# Design review: a minibinder for a DUF928 domain-containing protein

The target was a DUF928 domain-containing protein from Cyanophyceae.

Target sequence: MTHLSIARLVCYLWLSSMAVAPLAWAEPFQPPNRGLPGRREGAATRGCVLGRPSRLVALLPDTNLGLTTEAYPTFFWYMPRSQARFVEFSLYQANPEGDRQLIYSSTLSVANEAGIASVSLPQHSGLPALEIGQDYQWSVAIICNPNNRRGDLRVDGWVHRITPEDDLAAALATANRSEQVGLYASHGVWFDAVGTLAELQMADPEDPELQARWQELLESVGLAVIAEQPFLGAATTPLTLLP

Starting binder sequence: QEPAYGWKYLDKLFKGLSREQFEAQVEEMVKDSPKAKPLADKIRAFYNSVKAGASDEQKVKDYIGVVRAVQEANDPDVYAALLRFLGAVIDLNQ

Here is the predicted structure of the unmutated complex.
């Protein structure tokens, strides 16, 4: 009887060790954020952010990468209430050598209100269209102290331009704007889904269906905490730099 | 043509300033950062074209001069002085 009990205990410990090995095999998750470093959210540990939620949040999937079909997309972030006067938007092209090159920068004037802010890449400005099949890094920085830029509260993420596949392109051609939101979202075209839904909401801000769809879209990427924040509209840009 | 994005915003701000208000703010910028003087000269050129009612082409040219002066300075102290100047100008338009 004692020999059988010892054998069962040893088997149990052995099986536990072997079970960990199969779990390790199941753990090689192919991460959608692999090779795309950055922070979608910045905690407000600095003294110039006042609002609640006290975070700077780039509107992106949790992979930190969004797709677009647009040559000049609109970028969205949650802007907390702050004492800052300016935000810096920056766009970088990744080089094959692993560094990056700044290709666009804009100094944005901010209001004293918390909400969903945005900026569009300017057409007809000398900025080339985003290249299809290319990754670009974008960044929003709250400038709390212009004399100490190392103290900025910053978020960053990625945008990748695609051409829609034939089935999506055909469906979009016959869809109205409201239907296009669903088509973009279901095909993982983040920037076009967010941009189209934001446009519809700003045109009809009291529509509870549009409000619910906005909440559902943000919840689907883990951004429920900012889903009820108001739209601030397009940021005002006193200065644009094209290096 | 490669017009600088944002020149219309600054055009509107400067239209709302008297020369006395504008020159006071430029003097503060240069006092706070003497390295900002080349930038201040370009800002003054743009302001002059705004107040003169110059063509959009001339105003864009002068605005590009401002943008290039910022880039050529490549100096965080000059950029900080510019941000404080812009903040003061925005406040004067309230």
């Amino acid at each position: 009887m004692t020999h059988l009990s010892i054998a069962r205990l040893v088997c149990y410990l052995w099986l536990s060790s072997m079970a960990v090995a199969p779990l390790a095999w199941a753990e090689p998750f192919q991460p959608p954020n692999r090779g795309l470093p950055g922070r979608r959210e910045g905690a407000a540990t600095r003294g110039c952010v006042l609002g609640r939620p006290s975070r700077l949040v780039a509107l992106l999937p949790d992979t930190n990468l969004g797709l677009t079909t647009e040559a000049y997309p609109t970028f969205f972030w949650y802007m907390p209430r702050s004492q800052a006067r300016f935000v810096e938007f920056s766009l970088y092209q990744a080089n094959p050598e692993g560094d990056r090159q700044l290709i666009y920068s804009s100094t944005l004037s901010v209001a004293n209100e918390a909400g969903i802010a945005s900026v569009s890449l300017p057409q007809h400005s000398g900025l080339p269209a985003l290249e299809i099949g290319q990754d670009y890094q974008w960044s929003v920085a709250i400038i709390c102290n212009p004399n100490n830029r190392r103290g900025d509260l910053r978020v960053d993420g990625w945008v990748h331009r695609i051409t829609p596949e034939d089935d999506l392109a055909a469906a979009l051609a016959t869809a109205n704007r409201s239907e296009q939101v669903g088509l973009y979202a279901s095909h993982g075209v983040w920037f076009d889904a967010v941009g189209t839904l934001a446009e519809l909401q700003m045109a009809d801000p009291e529509d509870p269906e549009l409000q619910a769809r906005w909440q559902e879209l943000l919840e689907s990427v883990g951004l429920a905490v900012i889903a009820e924040q108001p739209f601030l509209g397009a940021a005002t840009t006193p200065l644009t730099l094209l290096p | 043509q490669e017009p600088a994005y944002g020149w219309k915003y600054l055009d509107k701000l400067f239209k709302g300033l008297s020369r006395e208000q504008f020159e006071a703010q430029v003097e503060e910028m240069v006092k706070d950062s003497p390295k900002a003087k080349p930038l201040a000269d370009k800002i003054r050129a743009f302001y002059n074209s705004v107040k003169a009612g110059a063509s959009d082409e001339q105003k864009v040219k002068d605005y590009i001069g401002v943008v290039r002066a910022v880039q050529e300075a490549n100096d965080p102290d000059v950029y900080a002085a510019l941000l404080r100047f812009l903040g003061a100008v925005i406040d004067l338009n309230q």

Every structure and binding outcome described here was computed, with nothing measured in the laboratory.

## Candidate 1: p.Tyr9Phe, p.Ile64Leu and p.Ile90Met

The starting binder served as the first template, meaning the best design so far. Its Tyr9, in helix 1, lay against target Thr236, Thr237 and Pro238, while Ile90, in helix 5, met target Phe86. Ile64, in helix 4, had no consistent target contact.

The candidate was predicted to bind more tightly and became the template. Phe9 traded target Thr236 for Ser109, Met90 added target Arg85, and Leu64 stayed off the interface. Binder Val70 also reached target Leu241. Improved nonpolar packing may explain the gain, but no single swap could be credited.

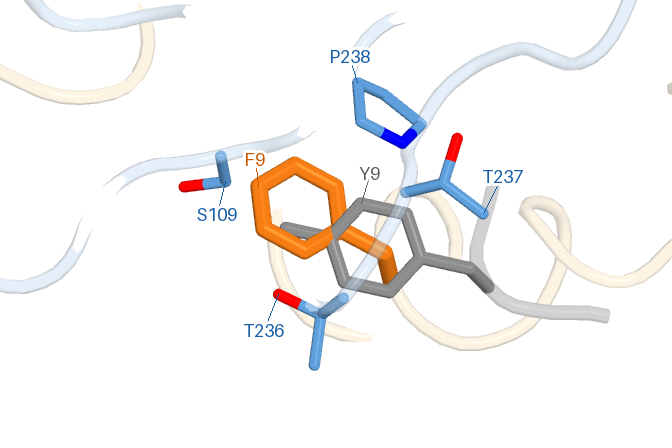
Binder p.Tyr9Phe, with the old side chain in gray, the new one in orange, and target Ser109, Thr236, Thr237 and Pro238 in blue. In every panel, a dashed line is a polar contact in that particular model; a bond that most other predictions lack is treated as absent in the text.

## Candidate 2: p.Glu2Ile, p.Phe9His and p.Leu86Ile

Glu2, in the binder's N-terminal loop, grazed target His124. Phe9 rested on target Ser109, Thr237 and Pro238, and Leu86, in helix 5, on target Phe86 and Pro238.

This combination came out far behind in the prediction and was dropped. Ile86 kept the same partners, but Ile2 and His9 only brushed the target, and binder Tyr5, Val70 and Leu83 lost packing. The more polar histidine may have been a poor substitute for phenylalanine, although its effect was not isolated.

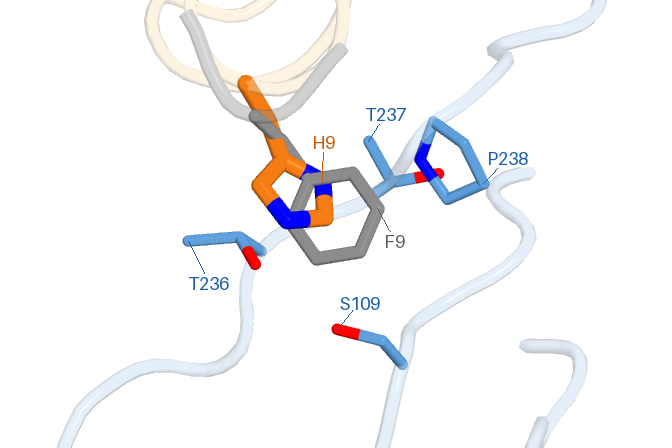
Binder p.Phe9His beside target Ser109, Thr236, Thr237 and Pro238.

## Candidate 3: p.Tyr5Phe

This swap removed the hydroxyl from binder Tyr5, a helix 1 residue that leaned on target Pro122.

It was predicted to be harmless but offered no clear gain, so the template kept tyrosine. Phe5 still met target Pro122 and added Ser125, suggesting that the ring was enough for this contact.

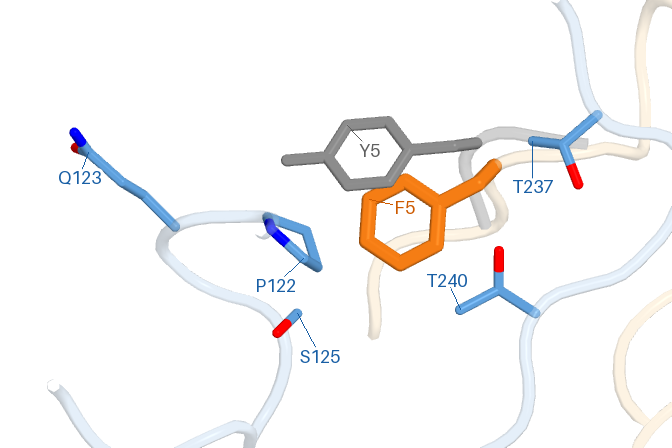
Binder p.Tyr5Phe among target Pro122, Gln123, Ser125 and Thr240.

## Candidate 4: p.Gln71Phe

Gln71, in binder helix 4, touched target Leu241 and hydrogen-bonded to the backbone of target Leu242.

The candidate was a much poorer predicted binder and was set aside. Phe71 found no stable partner, and binder Phe9 lost target Ser109 and Thr237. A phenyl ring cannot replace an amide's hydrogen bond, which probably contributed to the decline.

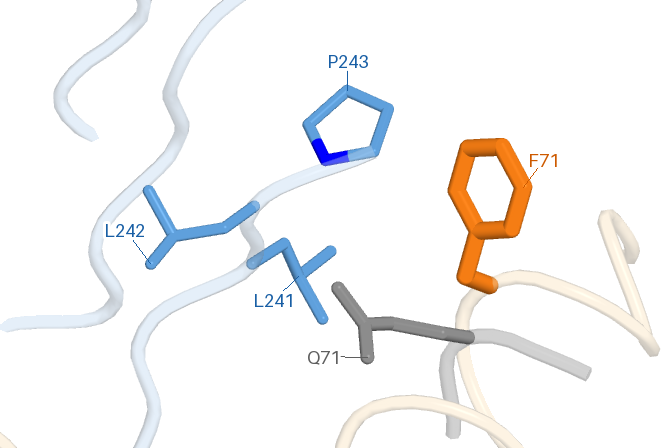
Binder p.Gln71Phe with target Leu241, Leu242 and Pro243.

## Candidate 5: p.Tyr63Val

From binder helix 4, Tyr63 made a hydrogen bond to the backbone of target Pro238.

With valine, the design was predicted to bind more weakly, so tyrosine stayed. Val63 had no lasting contact, and binder Tyr5 and Phe9 lost packing, although binder Val67 and Tyr79 picked up target Leu241. Valine likely lacked both the reach and the polar tip needed to engage the target backbone.

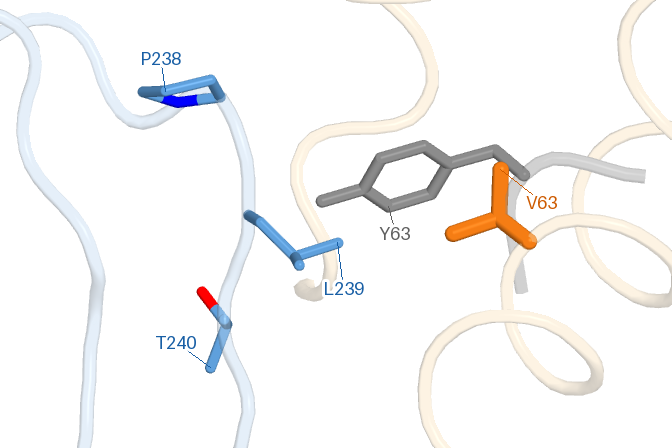
Binder p.Tyr63Val with target Pro238, Leu239 and Thr240.

## Candidate 6: p.Gly6Tyr, p.Tyr79Arg and p.Arg84Ala

Gly6, in binder helix 1, skimmed target Thr237 to Leu239. In helix 5, Tyr79 hydrogen-bonded to target Thr107 and lay on Leu239, while binder Arg84 rested on target Pro146 and hydrogen-bonded to Asn147.

Together the swaps were predicted to be very harmful, and none was kept. The binder could not be placed reliably, leaving its new contacts unknown. Crowding at position 6 and removal of the helix 5 hydrogen bonds were both plausible causes.

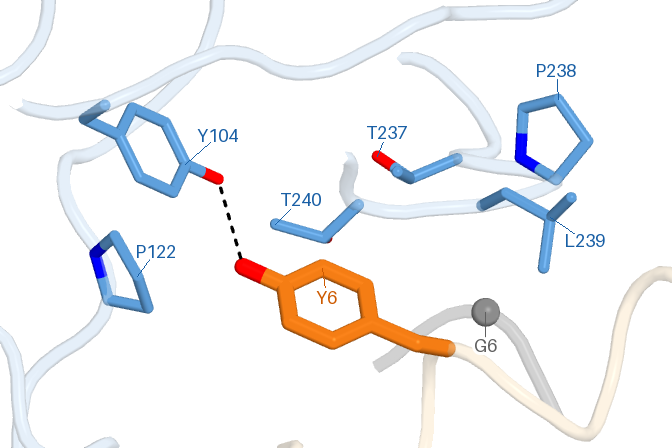
Binder p.Gly6Tyr with target Tyr104, Pro122 and Thr237 to Thr240.

## Candidate 7: p.Leu10Phe

Leu10, in binder helix 1, sat against target Pro238.

The phenylalanine version outperformed the template in silico and replaced it. Phe10 kept the same partner, while binder Phe9, Val70 and Leu86 lost contact with target Thr237, Leu239 and Pro238, respectively. Aromatic rings often stack well on proline, which may have helped, but the contacts alone did not explain the gain.

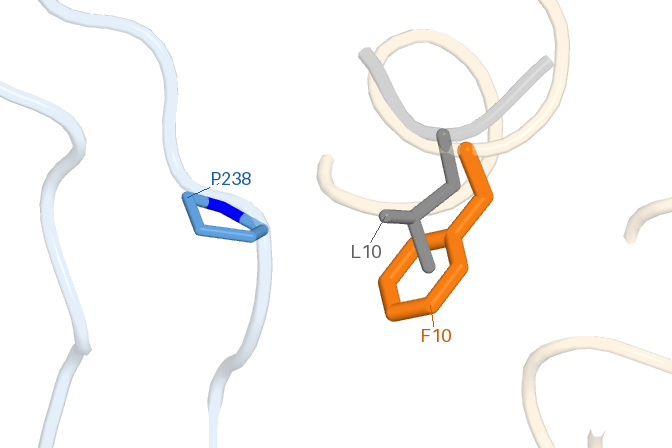
Binder p.Leu10Phe next to target Pro238.

## Candidate 8: p.Ala80Val, p.Gly87Leu and p.Met90Leu

All three swaps fell in binder helix 5. Ala80 touched target Pro146, the Gly87 backbone hydrogen-bonded to target Arg85, and Met90 lay on target Phe86.

The prediction put this candidate far behind, and the template stood. No dependable binding arrangement emerged. Larger side chains at positions 80 and 87 may have held the helix away from the target, though a cost from Leu90 could not be excluded.

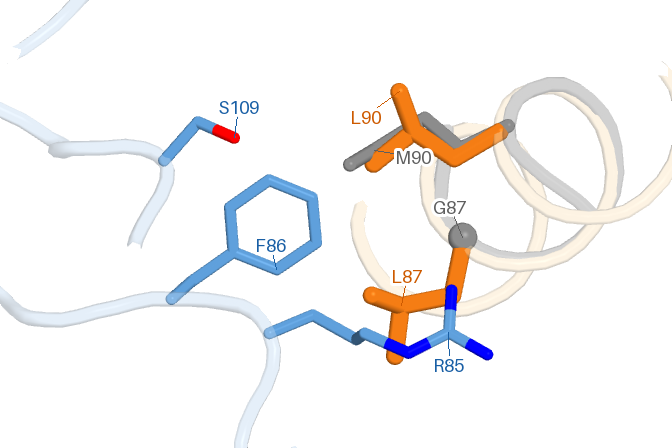
Binder p.Met90Leu and p.Gly87Leu, laid onto the template's pose, with target Arg85, Phe86 and Ser109.

## Candidate 9: p.Val70Ala

Val70, in binder helix 4, made a nonpolar contact with target Leu241.

Shortening it was predicted to be harmful, and valine was retained. Ala70 no longer held a steady contact, although binder Tyr5 gained target Thr237 and binder Met90 gained target Arg85. Alanine was probably too small to support packing in this region.

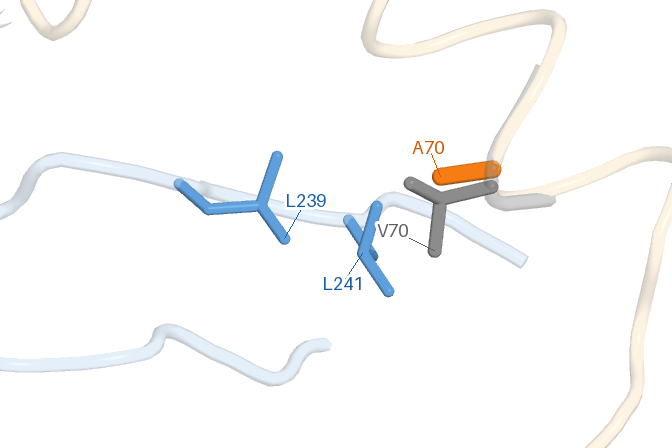
Binder p.Val70Ala with target Leu239 and Leu241.

## Candidate 10: p.Tyr5Gln, p.Gly6Ile and p.Ala80Met

In the template, Tyr5 rested on target Pro122, Gly6 lightly touched target Thr237 and Pro238, and Ala80 met target Pro146.

The candidate underperformed severely in silico and was discarded. Its placement was too uncertain to assign contacts. As in candidates 6 and 8, small residues facing the target had been enlarged, so crowding was a reasonable suspicion. Losing the ring at position 5 may also have mattered.

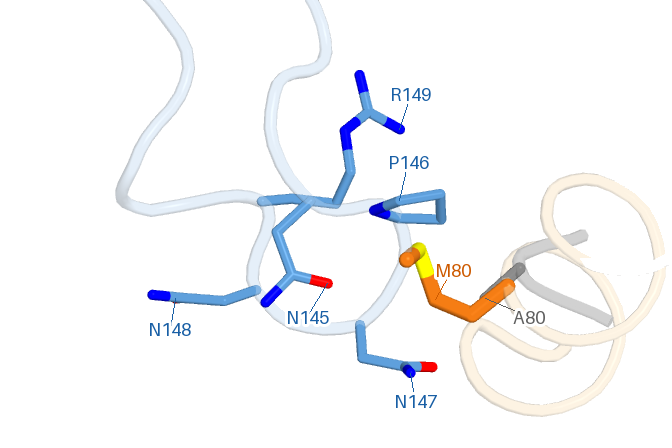
Binder p.Ala80Met, superimposed on the template's pose, with target Asn145 to Arg149.

## Candidate 11: p.Tyr5Phe, p.Leu82Ala and p.Arg84Val

Binder Tyr5 contacted target Pro122. In helix 5, Leu82 just reached target Leu239, and Arg84 lay along target Pro146 and Asn147, hydrogen-bonding to the latter.

The result was a poorer predicted binder and was not carried forward. Phe5 moved to target Ser125 and Thr240, Ala82 had no regular partner, and Val84 kept only target Pro146. Binder Tyr79 lost target Leu239, though some packing appeared elsewhere. Since p.Tyr5Phe alone had been harmless on an earlier template, the helix 5 swaps were the likelier cause.

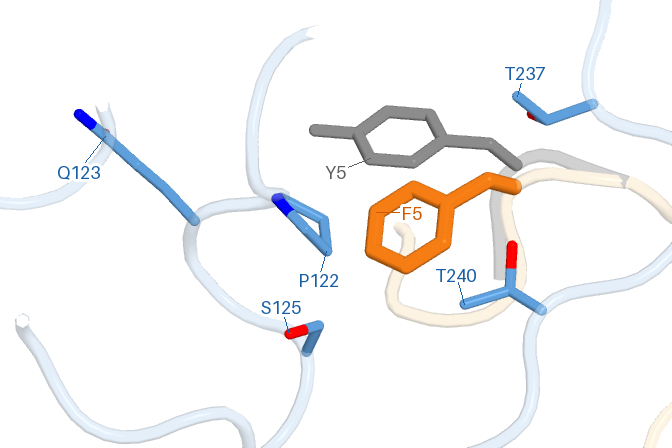
Binder p.Tyr5Phe with target Pro122, Ser125, Thr237 and Thr240.

## Candidate 12: p.Glu2Leu

Binder Glu2 now lay against target His124, and their backbones shared a hydrogen bond.

The candidate came out about level in the prediction, leaving the template unchanged. Leu2 only grazed target Ser125, but binder Pro3 gained target Thr240 and Leu242, and binder Tyr5 hydrogen-bonded to the backbone of target Gln123. The N-terminal region seemed to have exchanged one set of contacts for another of similar value.

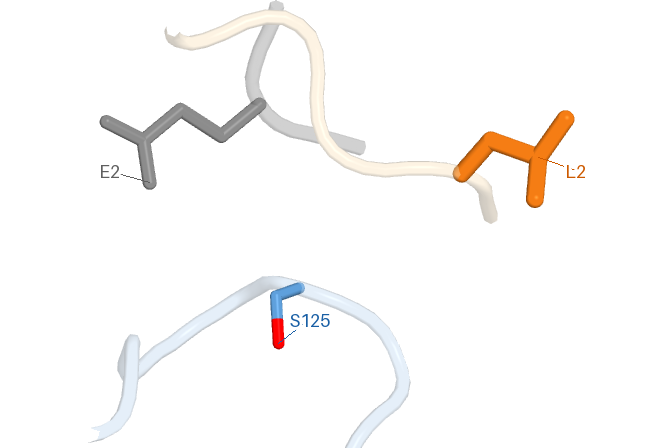
Binder p.Glu2Leu near target Ser125, with the old binder laid onto the new pose.

## Candidate 13: p.Gly6Gln, p.Tyr63Arg and p.Tyr79Arg

Binder Gly6 brushed target Thr237 and Pro238, and Tyr63 hydrogen-bonded to the target backbone at Pro238 and Thr240. Binder Tyr79 bonded to target Thr107 and rested on Leu239.

This design was predicted to bind far more weakly and was rejected. The binder shifted on the target: Gln6 met target Thr240, Arg63 hydrogen-bonded to that threonine and touched target Leu241, and Arg79 moved to target Pro243. Binder Phe9 lost target Pro238, and binder Gln71 lost target Leu241 and Leu242. Flexible, charged arginines may have failed to position the binder as the tyrosines had, though added bulk at position 6 could also have displaced it.

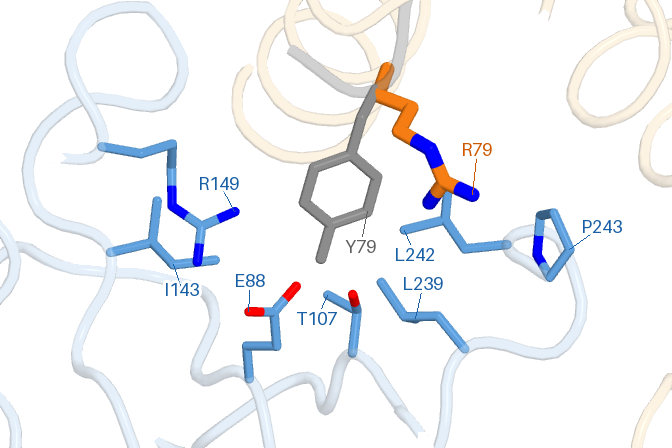
Binder p.Tyr79Arg with target residues including Glu88, Thr107, Leu239 and Pro243.

## Candidate 14: p.Gln71Lys

Lysine replaced binder Gln71, which still touched target Leu241 and hydrogen-bonded to the target backbone at Leu242.

The swap was predicted to be helpful and entered the template. Lys71 preserved the backbone bond and lay against target Pro243. Binder Gln1 gained a backbone-to-backbone bond with target Gly126, and binder Glu2 met target Leu241 and bonded to the Leu242 backbone, while binder Arg84 lost its bond to target Asn147. A longer, flexible donor probably suited this end of the target chain, and the rearranged binder N-terminus may have contributed.

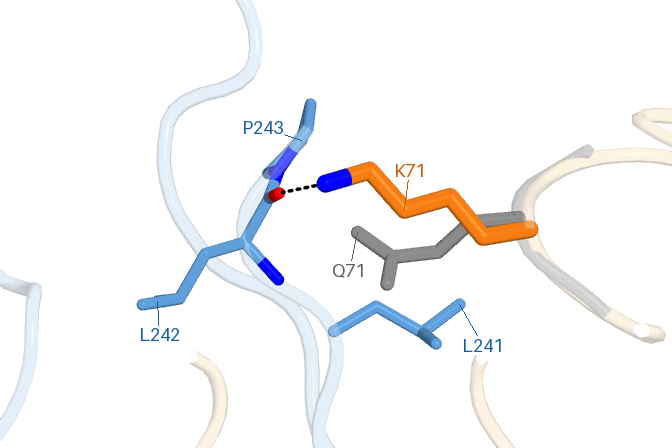
Binder p.Gln71Lys alongside target Leu241, Leu242 and Pro243.

## Candidate 15: p.Phe9Tyr, p.Leu83Arg and p.Asp91Met

Binder Phe9 contacted target Thr236 and Pro238. In helix 5, Leu83 nestled against target Phe86, Ile143 and Pro146, and Asp91 formed a salt bridge with target Arg85.

A far poorer predicted binder resulted, and the swaps were abandoned. There was no trustworthy model of the complex. Tyrosine at position 9 had been compatible with the starting interface, so suspicion fell mainly on putting a charge into a nonpolar patch and removing the salt bridge.

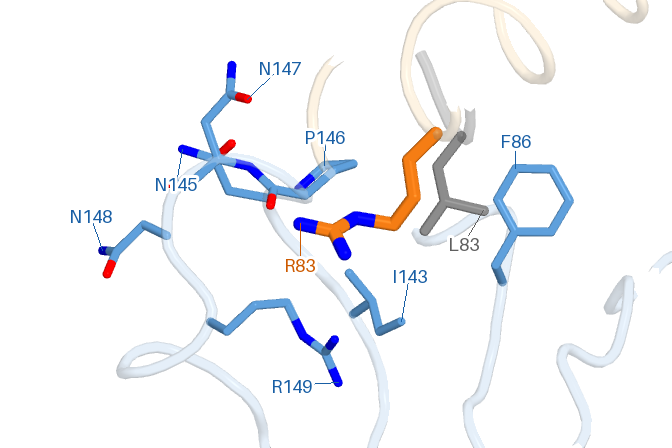
Binder p.Leu83Arg, overlaid on the template's pose, with target Phe86, Ile143 and Asn145 to Arg149.

## Candidate 16: p.Lys71Trp

Binder Lys71 donated a hydrogen bond to the backbone of target Leu242 and lay along target Pro243.

Tryptophan underperformed by a wide margin in silico, so lysine remained. Trp71 touched target Leu242 and Pro243 without the hydrogen bond. Binder Val70 regained target Leu241, but binder Gln1 and Glu2 lost the contacts acquired in candidate 14. Taken with candidate 4, this suggested that a bulky ring could not stand in for a flexible donor here.

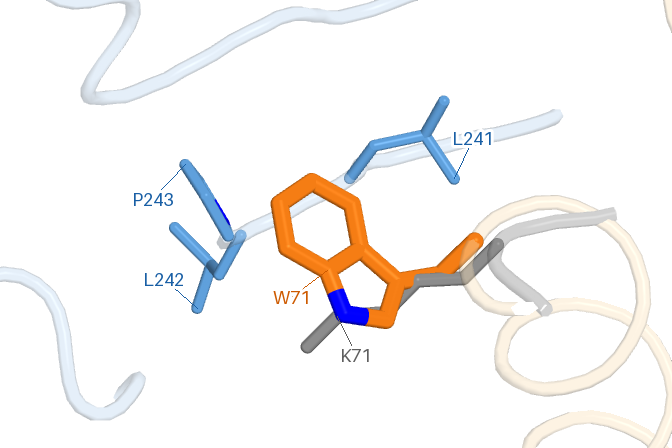
Binder p.Lys71Trp beside target Leu241, Leu242 and Pro243.

## Candidate 17: p.Glu2Lys

This swap reversed the charge of binder Glu2, which rested on target Leu241 and Leu242 and hydrogen-bonded to the latter's backbone.

The candidate came out behind in the prediction, and glutamate was kept. Lys2 had no settled contact, binder Gln1 lost target Gly126, and binder Pro3 lost target Pro122 and Thr240. Binder Val70 gained target Leu241 and Lys71 bonded to the backbone of target Pro243, apparently without compensating. Because leucine had been tolerated earlier, the cost may have reflected the positive charge, or a role that Glu2 acquired only alongside Lys71.

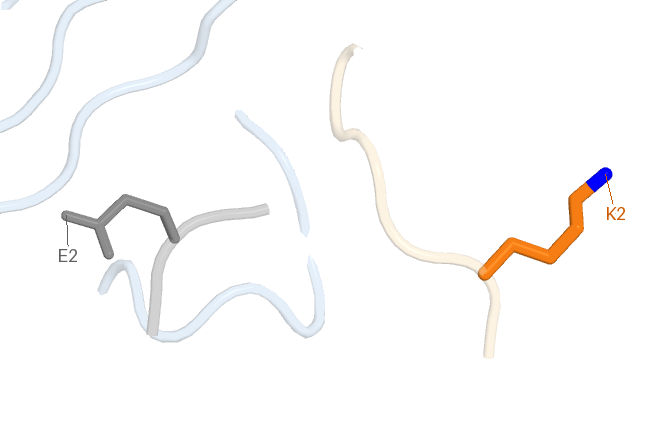
Binder p.Glu2Lys, with the old binder laid onto the new pose and no target residue near enough to draw.

## The final design and what the target favored

Candidate 14 was the best overall and a far better predicted binder than the start, with a confidently modelled interface. It carried p.Tyr9Phe, p.Leu10Phe, p.Ile64Leu, p.Gln71Lys and p.Ile90Met.

Final binder sequence: QEPAYGWKFFDKLFKGLSREQFEAQVEEMVKDSPKAKPLADKIRAFYNSVKAGASDEQKVKDYLGVVRAVKEANDPDVYAALLRFLGAVMDLNQ

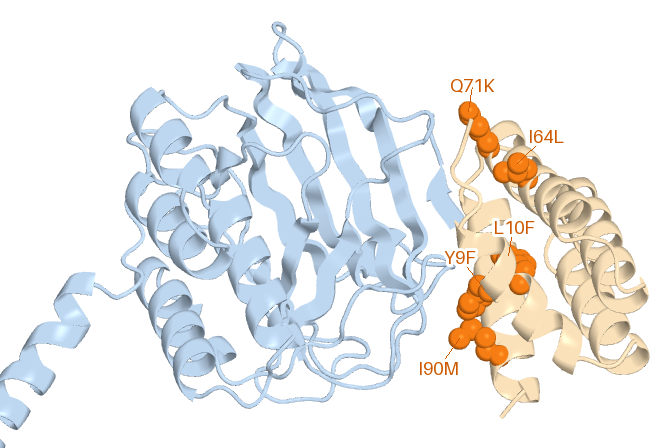
The final complex, with the target in pale blue, the binder in pale orange, and side chains that differ from the start as orange spheres.

Along the target's Thr236 to Pro243 stretch, the predictions favored nonpolar packing combined with hydrogen bonds to the backbone. On the binder, that meant phenylalanines at 9 and 10 against target Pro238, tyrosine at 63, valine over alanine at 70, and a flexible donor at 71, preferably lysine. Of the retained swaps, only those at 10 and 71 were shown to help individually. Binder position 5 accepted tyrosine or phenylalanine beside target Pro122.

In binder helix 5, the favored designs placed nonpolar Leu83, Leu86 and Met90 around target Phe86, Tyr79 at target Thr107, Arg84 by target Pro146, and acidic Asp91 opposite target Arg85. Evidence for these came from contacts and combined swaps.

The predictions argued against aromatic rings at binder position 71, shorter side chains at 63 and 70, and lysine at 2. Less certainly, because the swaps came in groups, they disfavored arginine at 63, 79 or 83 and added bulk at binder Gly6, Ala80 or Gly87.